A protein surface that mixes greasy helical patches, charged loops and an exposed strand edge poses an awkward chemical problem: a binder has to cover the nonpolar parts while compensating any polar group it takes away from water. The surface here belongs to the ACT domain of the chloroplastic protein DS12 from rice (Oryza sativa subsp. indica), and its partner is a 93-residue minibinder. All structures and binding changes below are computed predictions, not laboratory observations.

Target: LLVVETADRPGLLVDLVKIIDDINITVQSGEFDTEGLLAKAKFHVSYRGKPLIKALQQVLANSLRYFLRRP

Starting binder: DREFARELEALRRKAERLAREARENPGRRREFILKFRRLFLEMLAVFYRFRRAGRLSEAEYYRAFIRIDNIADRFFRVLQELWPEPPIDISVR

Predicted complex (target, then binder):
């Protein structure tokens, strides 16, 4: 289970899905909620139909940190 | 795979050069953030190319993610030192 909480913005959901796809992780299911200025996304994810190994969990979390920031 | 290891080592050395350059150019935040992103994607592209070609054993597959994460984390720590930003709340279970 991946949980992301960050400031909402136009295209945020698309950005999240794009980043996850770039590292070849599959989104099995997901919820995306907004409340005021915040967005919370919850995704059940897999790699080639299997749970993510710990190294890949770290890569996923770090990829989101690297790419969700505005340069 | 010796070619895979050579390609990742070249990217590791590029990361070290970029980190030194970032420290020397604290006014160029946007440039180095974009260079870091490109470098990270380059490492993943090398990994996935060799994975799709069937050239990574299961042991090499796990080690590749660990090595890529380590290389990226070192560069990212330099960026955080130079241009601190609040963390985004992320958890994986």
């Amino acid at each position: 289970l991946l949980v992301v909480e960050t400031a909402d913005r136009p295209g945020l959901l698309v950005d999240l899905v794009k980043i996850i796809d770039d590292i070849n992780i599959t989104v099995q299911s997901g919820e995306f909620d907004t409340e005021g200025l915040l967005a919370k996304a919850k995704f059940h994810v897999s790699y080639r139909g299997k749970p993510l190994i710990k190294a890949l969990q770290q890569v996923l979390a770090n990829s989101l940190r690297y790419f969700l920031r505005r340069p | 795979d010796r070619e895979f290891a050579r390609e990742l080592e070249a990217l590791r050395r590029k990361a070290e050069r970029l980190a030194r350059e970032a420290r020397e150019n604290p006014g160029r935040r946007r440039e180095f953030i974009l260079k870091f992103r490109r470098l990270f994607l380059e490492m993943l592209a090398v990994f996935y190319r060799f994975r799709r070609a069937g050239r990574l054993s299961e042991a090499e597959y796990y080690r590749a993610f660990i090595r890529i994460d380590n290389i990226a984390d070192r560069f990212f720590r330099v960026l955080q030192e130079l241009w601190p930003e609040p963390p985004i709340d992320i958890s994986v279970r």

The binder's second and third helices lie against the target's helices and loops, while its tail pairs with the target's first strand. Mutations are always in the binder, and each mutant is compared with the parent sequence, meaning the best design so far.

Modeling suggests that with Phe36→His, Phe40→His and Tyr61→Glu, the binder gains a great deal of affinity. Both histidines, on helix 2, still touch target Tyr66. On helix 3, Glu61 replaces packing against target Tyr47 with a hydrogen bond and adds a salt bridge to target Arg48. That pairing plausibly helps, though the mutations cannot be credited separately. All three carry forward.

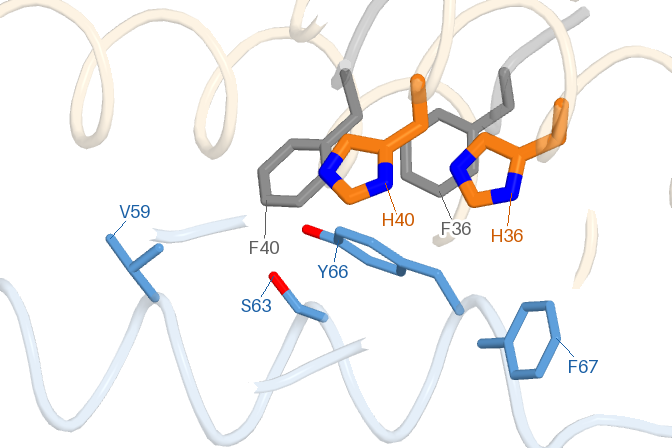
Phe40→His and Phe36→His near target Ser63, Tyr66 and Phe67, with old side chains gray, new ones orange and target residues blue. These views use one predicted model apiece and draw its polar contacts as dashes; the text follows the consensus of the predictions, so the two can differ.

Against the target, the Tyr62→Ile, Phe65→Leu mutant is predicted to perform far better than the parent sequence. These helix 3 positions give up target Ile53 and Asn24, keep target Tyr47, and now both reach target Leu56. Compact aliphatic side chains may fit this hydrophobic patch better than rings do. This becomes the parent sequence.

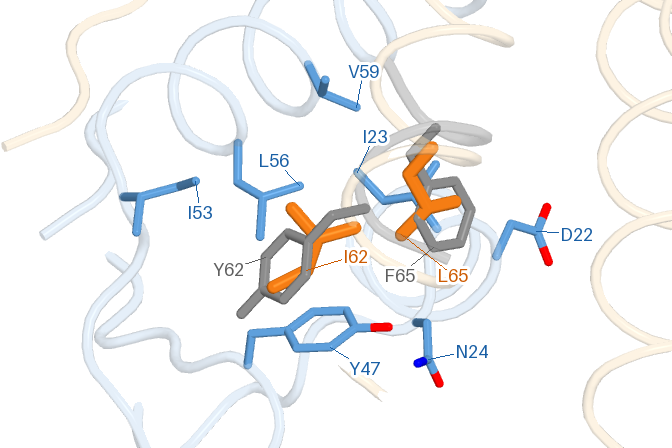
Phe65→Leu and Tyr62→Ile beside target Ile23, Tyr47 and Leu56.

Ala72→Met, Asp73→Glu and Ile88→Pro probably leave the modeled binding about as tight. Positions 72 and 73 keep their contacts with target Tyr66, while the loop proline adds target Arg65 to its contact with target Leu68. Losses elsewhere may offset that, and the parent sequence stays.

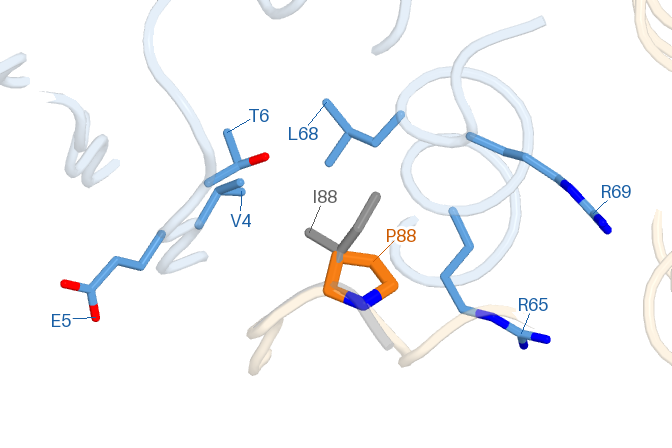
Ile88→Pro near target Arg65 and Leu68.

Predicted binding with Phe76→Trp, Glu85→Asp and Asp89→Lys holds roughly steady. The larger ring reaches target Arg69, Asp85 preserves the salt bridge to that arginine, and Lys89 removes a negative charge beside target Glu5. These look helpful, yet bring no clear benefit and are not kept.

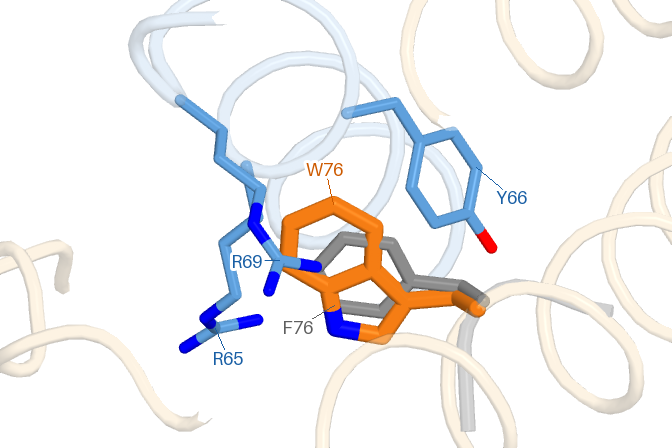
Phe76→Trp beside target Arg65, Tyr66 and Arg69.

As I read the prediction, Leu34→Glu with Phe47→Tyr is a large loss for binding. Leu34 rests on target Pro71 and Phe47 on target Asn24, whereas their replacements hardly reach the target. A carboxylate is a poor partner for a proline ring, but either mutation could be responsible. Both are dropped.

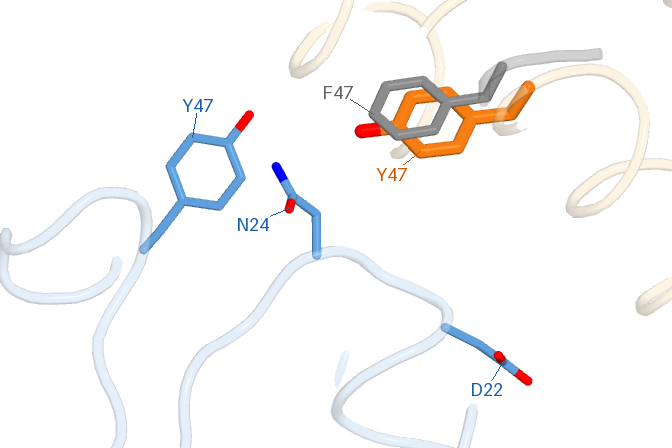
Phe47→Tyr near target Asp22, Asn24 and Tyr47.

All told, the Asp69→Leu, Asp73→Leu mutant is expected to bind much more weakly. In the parent sequence, Asp69 hydrogen-bonds to target Asn62 and Tyr66, and the backbone at position 73 also bonds to that tyrosine. The leucines find packing partners but lose these bonds, likely leaving polar target groups unsatisfied. The aspartates stay.

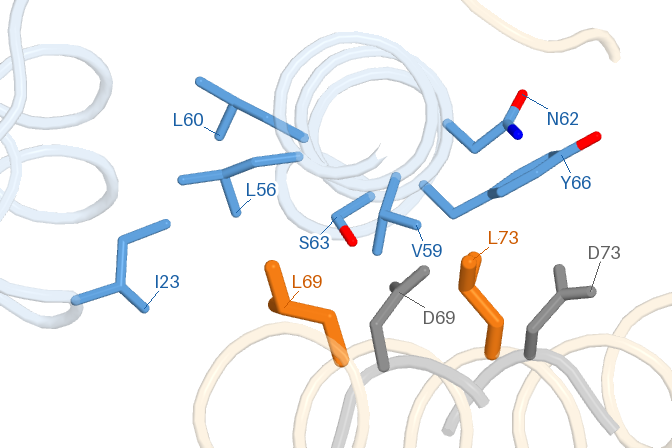
Asp69→Leu and Asp73→Leu facing target Val59, Asn62 and Tyr66.

Modeling suggests that Ile66→Trp with Ala72→Val costs the binder affinity. Trp66 keeps target Ala55 and adds target Gln58, and Val72 still meets target Tyr66, so the local contacts do not explain the decline. Neither is kept.

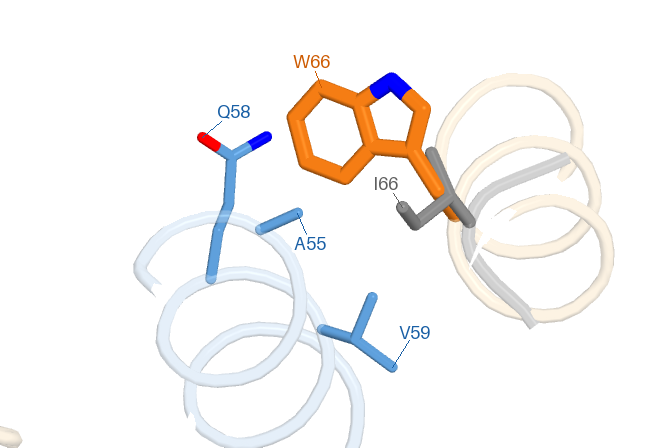
Ile66→Trp beside target Ala55, Gln58 and Val59.

The Arg37→Ile, Leu41→Phe, Tyr48→His mutant performs on par with the parent sequence in the calculation. Ile37 loses arginine's hydrogen bonds to the backbone of target Tyr66, Phe67 and Arg69. Phe41 stays on target Phe67, and His48 retains only the bond to the backbone of target Asp22. The lost bonds may be worth little, or may be offset by binder His36 bonding to target Arg69. Nothing carries forward.

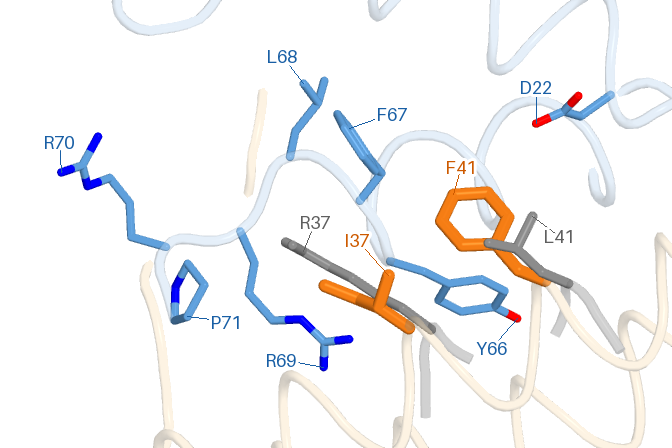
Arg37→Ile and Leu41→Phe near target Tyr66, Phe67 and Arg69.

With Arg29→Lys and Arg37→Gln, the binder probably holds on just as tightly, going by the prediction. Lys29 loses bonds to the backbone of target Arg70 and Pro71, while Gln37 still bonds to that of target Tyr66 and Arg69. A neutral amide can apparently do much of arginine's job here. The parent sequence stands.

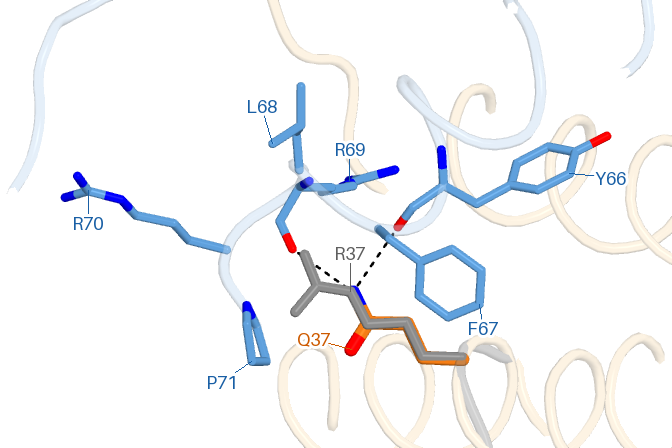
Arg37→Gln alongside the target segment from Tyr66 to Pro71.

Predicted binding with Tyr48→Asn and Ile88→Pro improves slightly. Asn48 gives up tyrosine's wider contacts but keeps the bond to the backbone of target Asp22, and binder Arg51 now hydrogen-bonds to target Asn24. Pro88 again adds target Arg65 and may stiffen the loop, though it appeared earlier in a neutral combination. Both join the parent sequence.

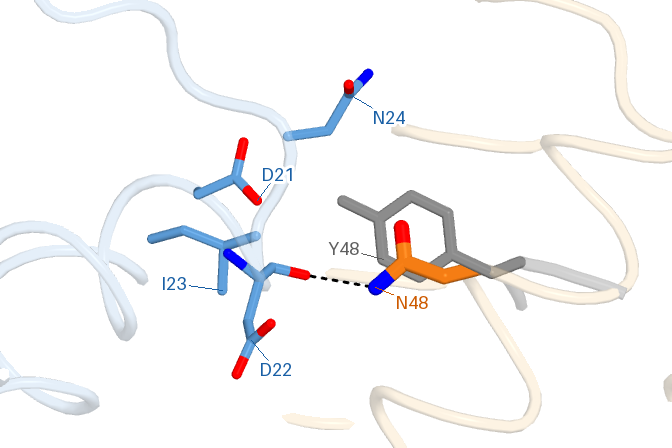
Tyr48→Asn beside target Asp21, Asp22 and Asn24.

The way I see it, Asp89→Ala with Arg93→Gln is a non-event for computed binding. The like-charge pairing with target Glu5 disappears, as does packing on target Leu1. The backbone hydrogen bonds to both survive, which may be what matters. Neither mutation is retained.

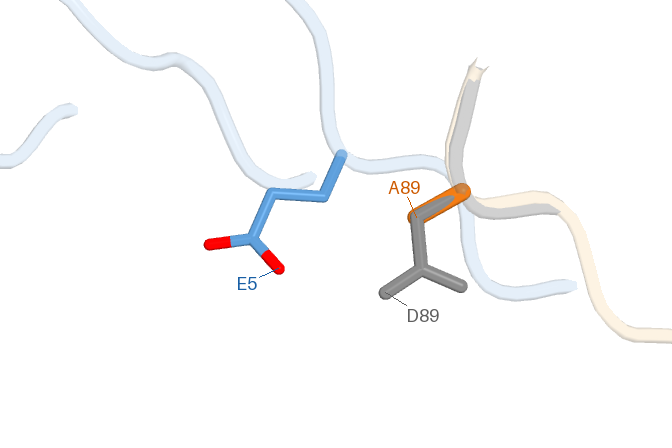
Asp89→Ala opposite target Glu5.

Overall, the His36→Ala, Arg51→Asn, Arg93→Trp mutant is predicted to bind more weakly. Ala36 no longer reaches target Tyr66, and Asn51 loses the hydrogen bond to target Asn24. Trp93 adds contact with target Val3, seemingly too little to make up for the shortened side chains. The mutant is set aside.

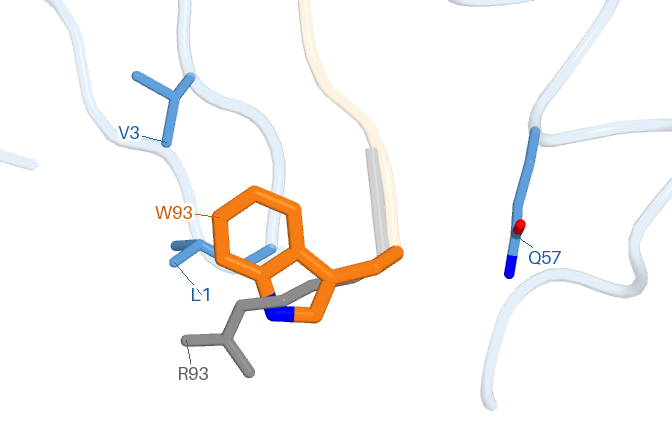
Arg93→Trp near target Leu1, Val3 and Gln57.

Modeling suggests that the binder retains its affinity with Ala72→Leu and Ser91→Thr. Leucine touches target Tyr66 as alanine does, and threonine, which suits strands, keeps the backbone pairing with target Val3. The parent sequence is unchanged.

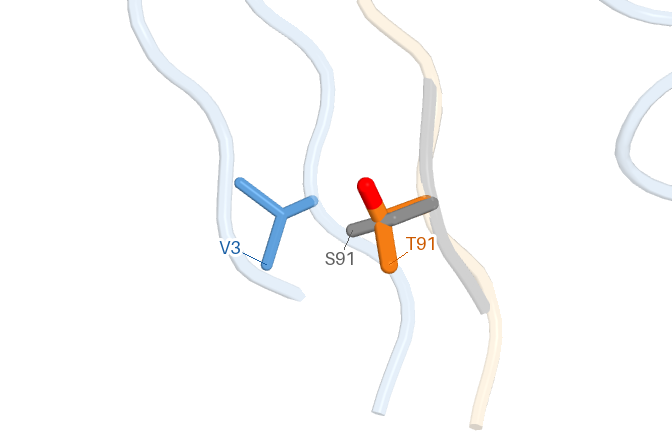
Ser91→Thr opposite target Val3.

Against the target, the Arg51→Tyr, Arg93→Phe mutant is predicted to fare worse than the parent sequence. Tyr51 touches target Asn24 without arginine's hydrogen bond, while Phe93 preserves the contacts with target Leu1. The missing bond is a plausible cause, but both mutants that replace Arg51 also put a ring at position 93. The arginines stay.

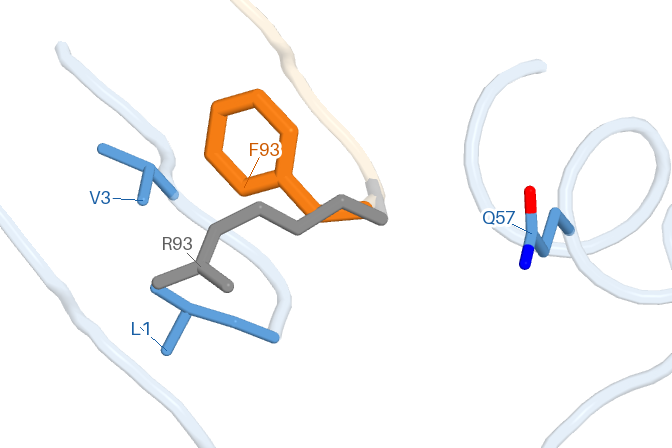
Arg93→Phe near target Leu1, Val3 and Gln57.

Judging by the model, Phe47→Leu, Ala72→Tyr and Leu79→Trp probably leave binding far less tight. Trp79 engages target Arg69, which leucine only grazes, but Leu47 loses target Asn24. Tyr72 stays against target Tyr66 while binder His36 loses it, perhaps through crowding. None is kept.

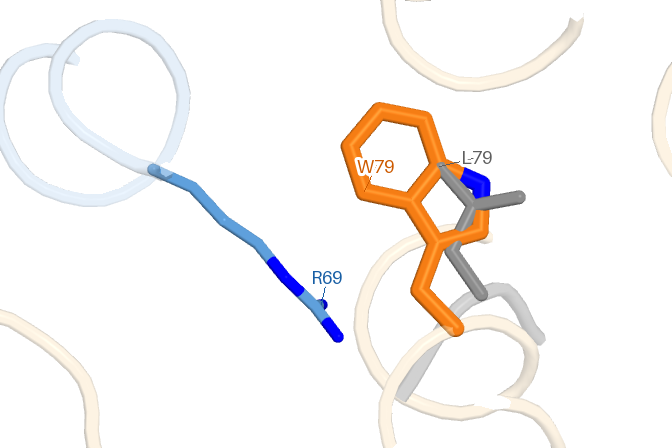
Leu79→Trp beside target Arg69.

Computed binding with Ile33→Val, Asp89→Pro and Arg93→Gln holds about level. The smaller valine still covers target Arg69 and Pro71, and the tail remains paired with target Glu5 and Leu1. The parent sequence stays.

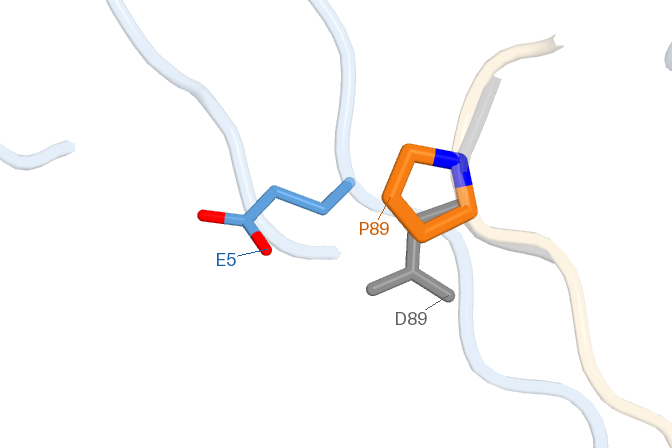
Asp89→Pro opposite target Glu5.

To my eye, His40→Leu, Leu44→Arg and Glu61→Tyr amount to a large loss in predicted binding. Leu40 trades target Ser63 for target Phe67. Arg44 bonds to that serine but brings a charge beside the target's nonpolar Ile23. Tyr61 forms new hydrogen bonds to target Ile23 and Asn24, yet gives up the bond to target Tyr47 and the salt bridge to target Arg48, which may matter more. The mutant is dropped.

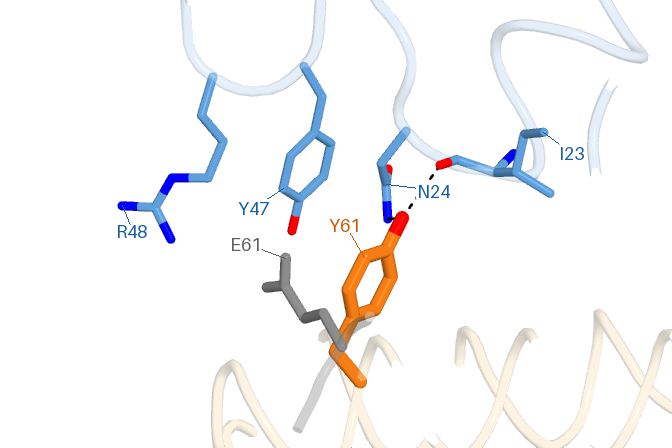
Glu61→Tyr among target Ile23, Asn24, Tyr47 and Arg48.

The best design carries Phe36→His, Phe40→His, Tyr48→Asn, Tyr61→Glu, Tyr62→Ile, Phe65→Leu and Ile88→Pro. It is predicted to bind far better than the starting binder, with a confidently modeled interface.

Final binder: DREFARELEALRRKAERLAREARENPGRRREFILKHRRLHLEMLAVFNRFRRAGRLSEAEEIRALIRIDNIADRFFRVLQELWPEPPPDISVR

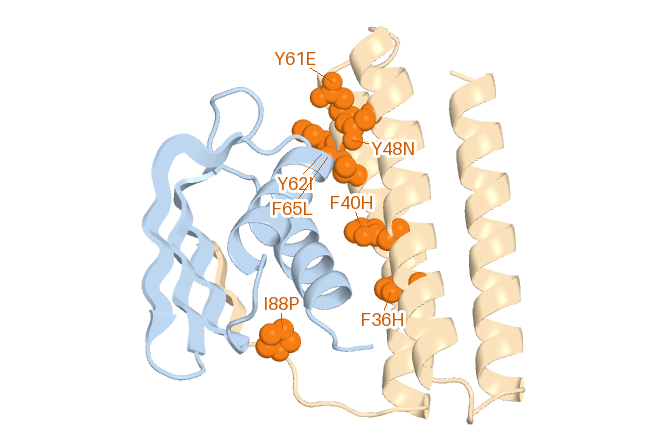
The final complex, with the target pale blue, the binder pale orange and side chains that differ from the start as orange spheres.

For this target, the predictions favor a helix 3 with aliphatic side chains at binder positions 62 and 65 against target Leu56, a glutamate at 61 for target Tyr47 and Arg48, and aspartates at 69 and 73 near target Asn62 and Tyr66. On helix 2, they favor histidines at 36 and 40 around target Tyr66, leucines at 34 and 44 on target Pro71 and Ile23, and binder Phe47 and Arg51 at target Asn24. Asn48 and Pro88 together give the binder a small extra edge. Since the mutations come in groups, each single-position preference is an inference.

Binder positions 29, 37, 89 and 91 look tolerant, the last two presumably because the tail pairs through its backbone. The changes to avoid are those found in the weaker mutants: leucines in place of the helix 3 aspartates, charges at the binder's nonpolar contacts, replacement of its Phe47 or Arg51, and bulky rings at its positions 66, 72, 79 or 93.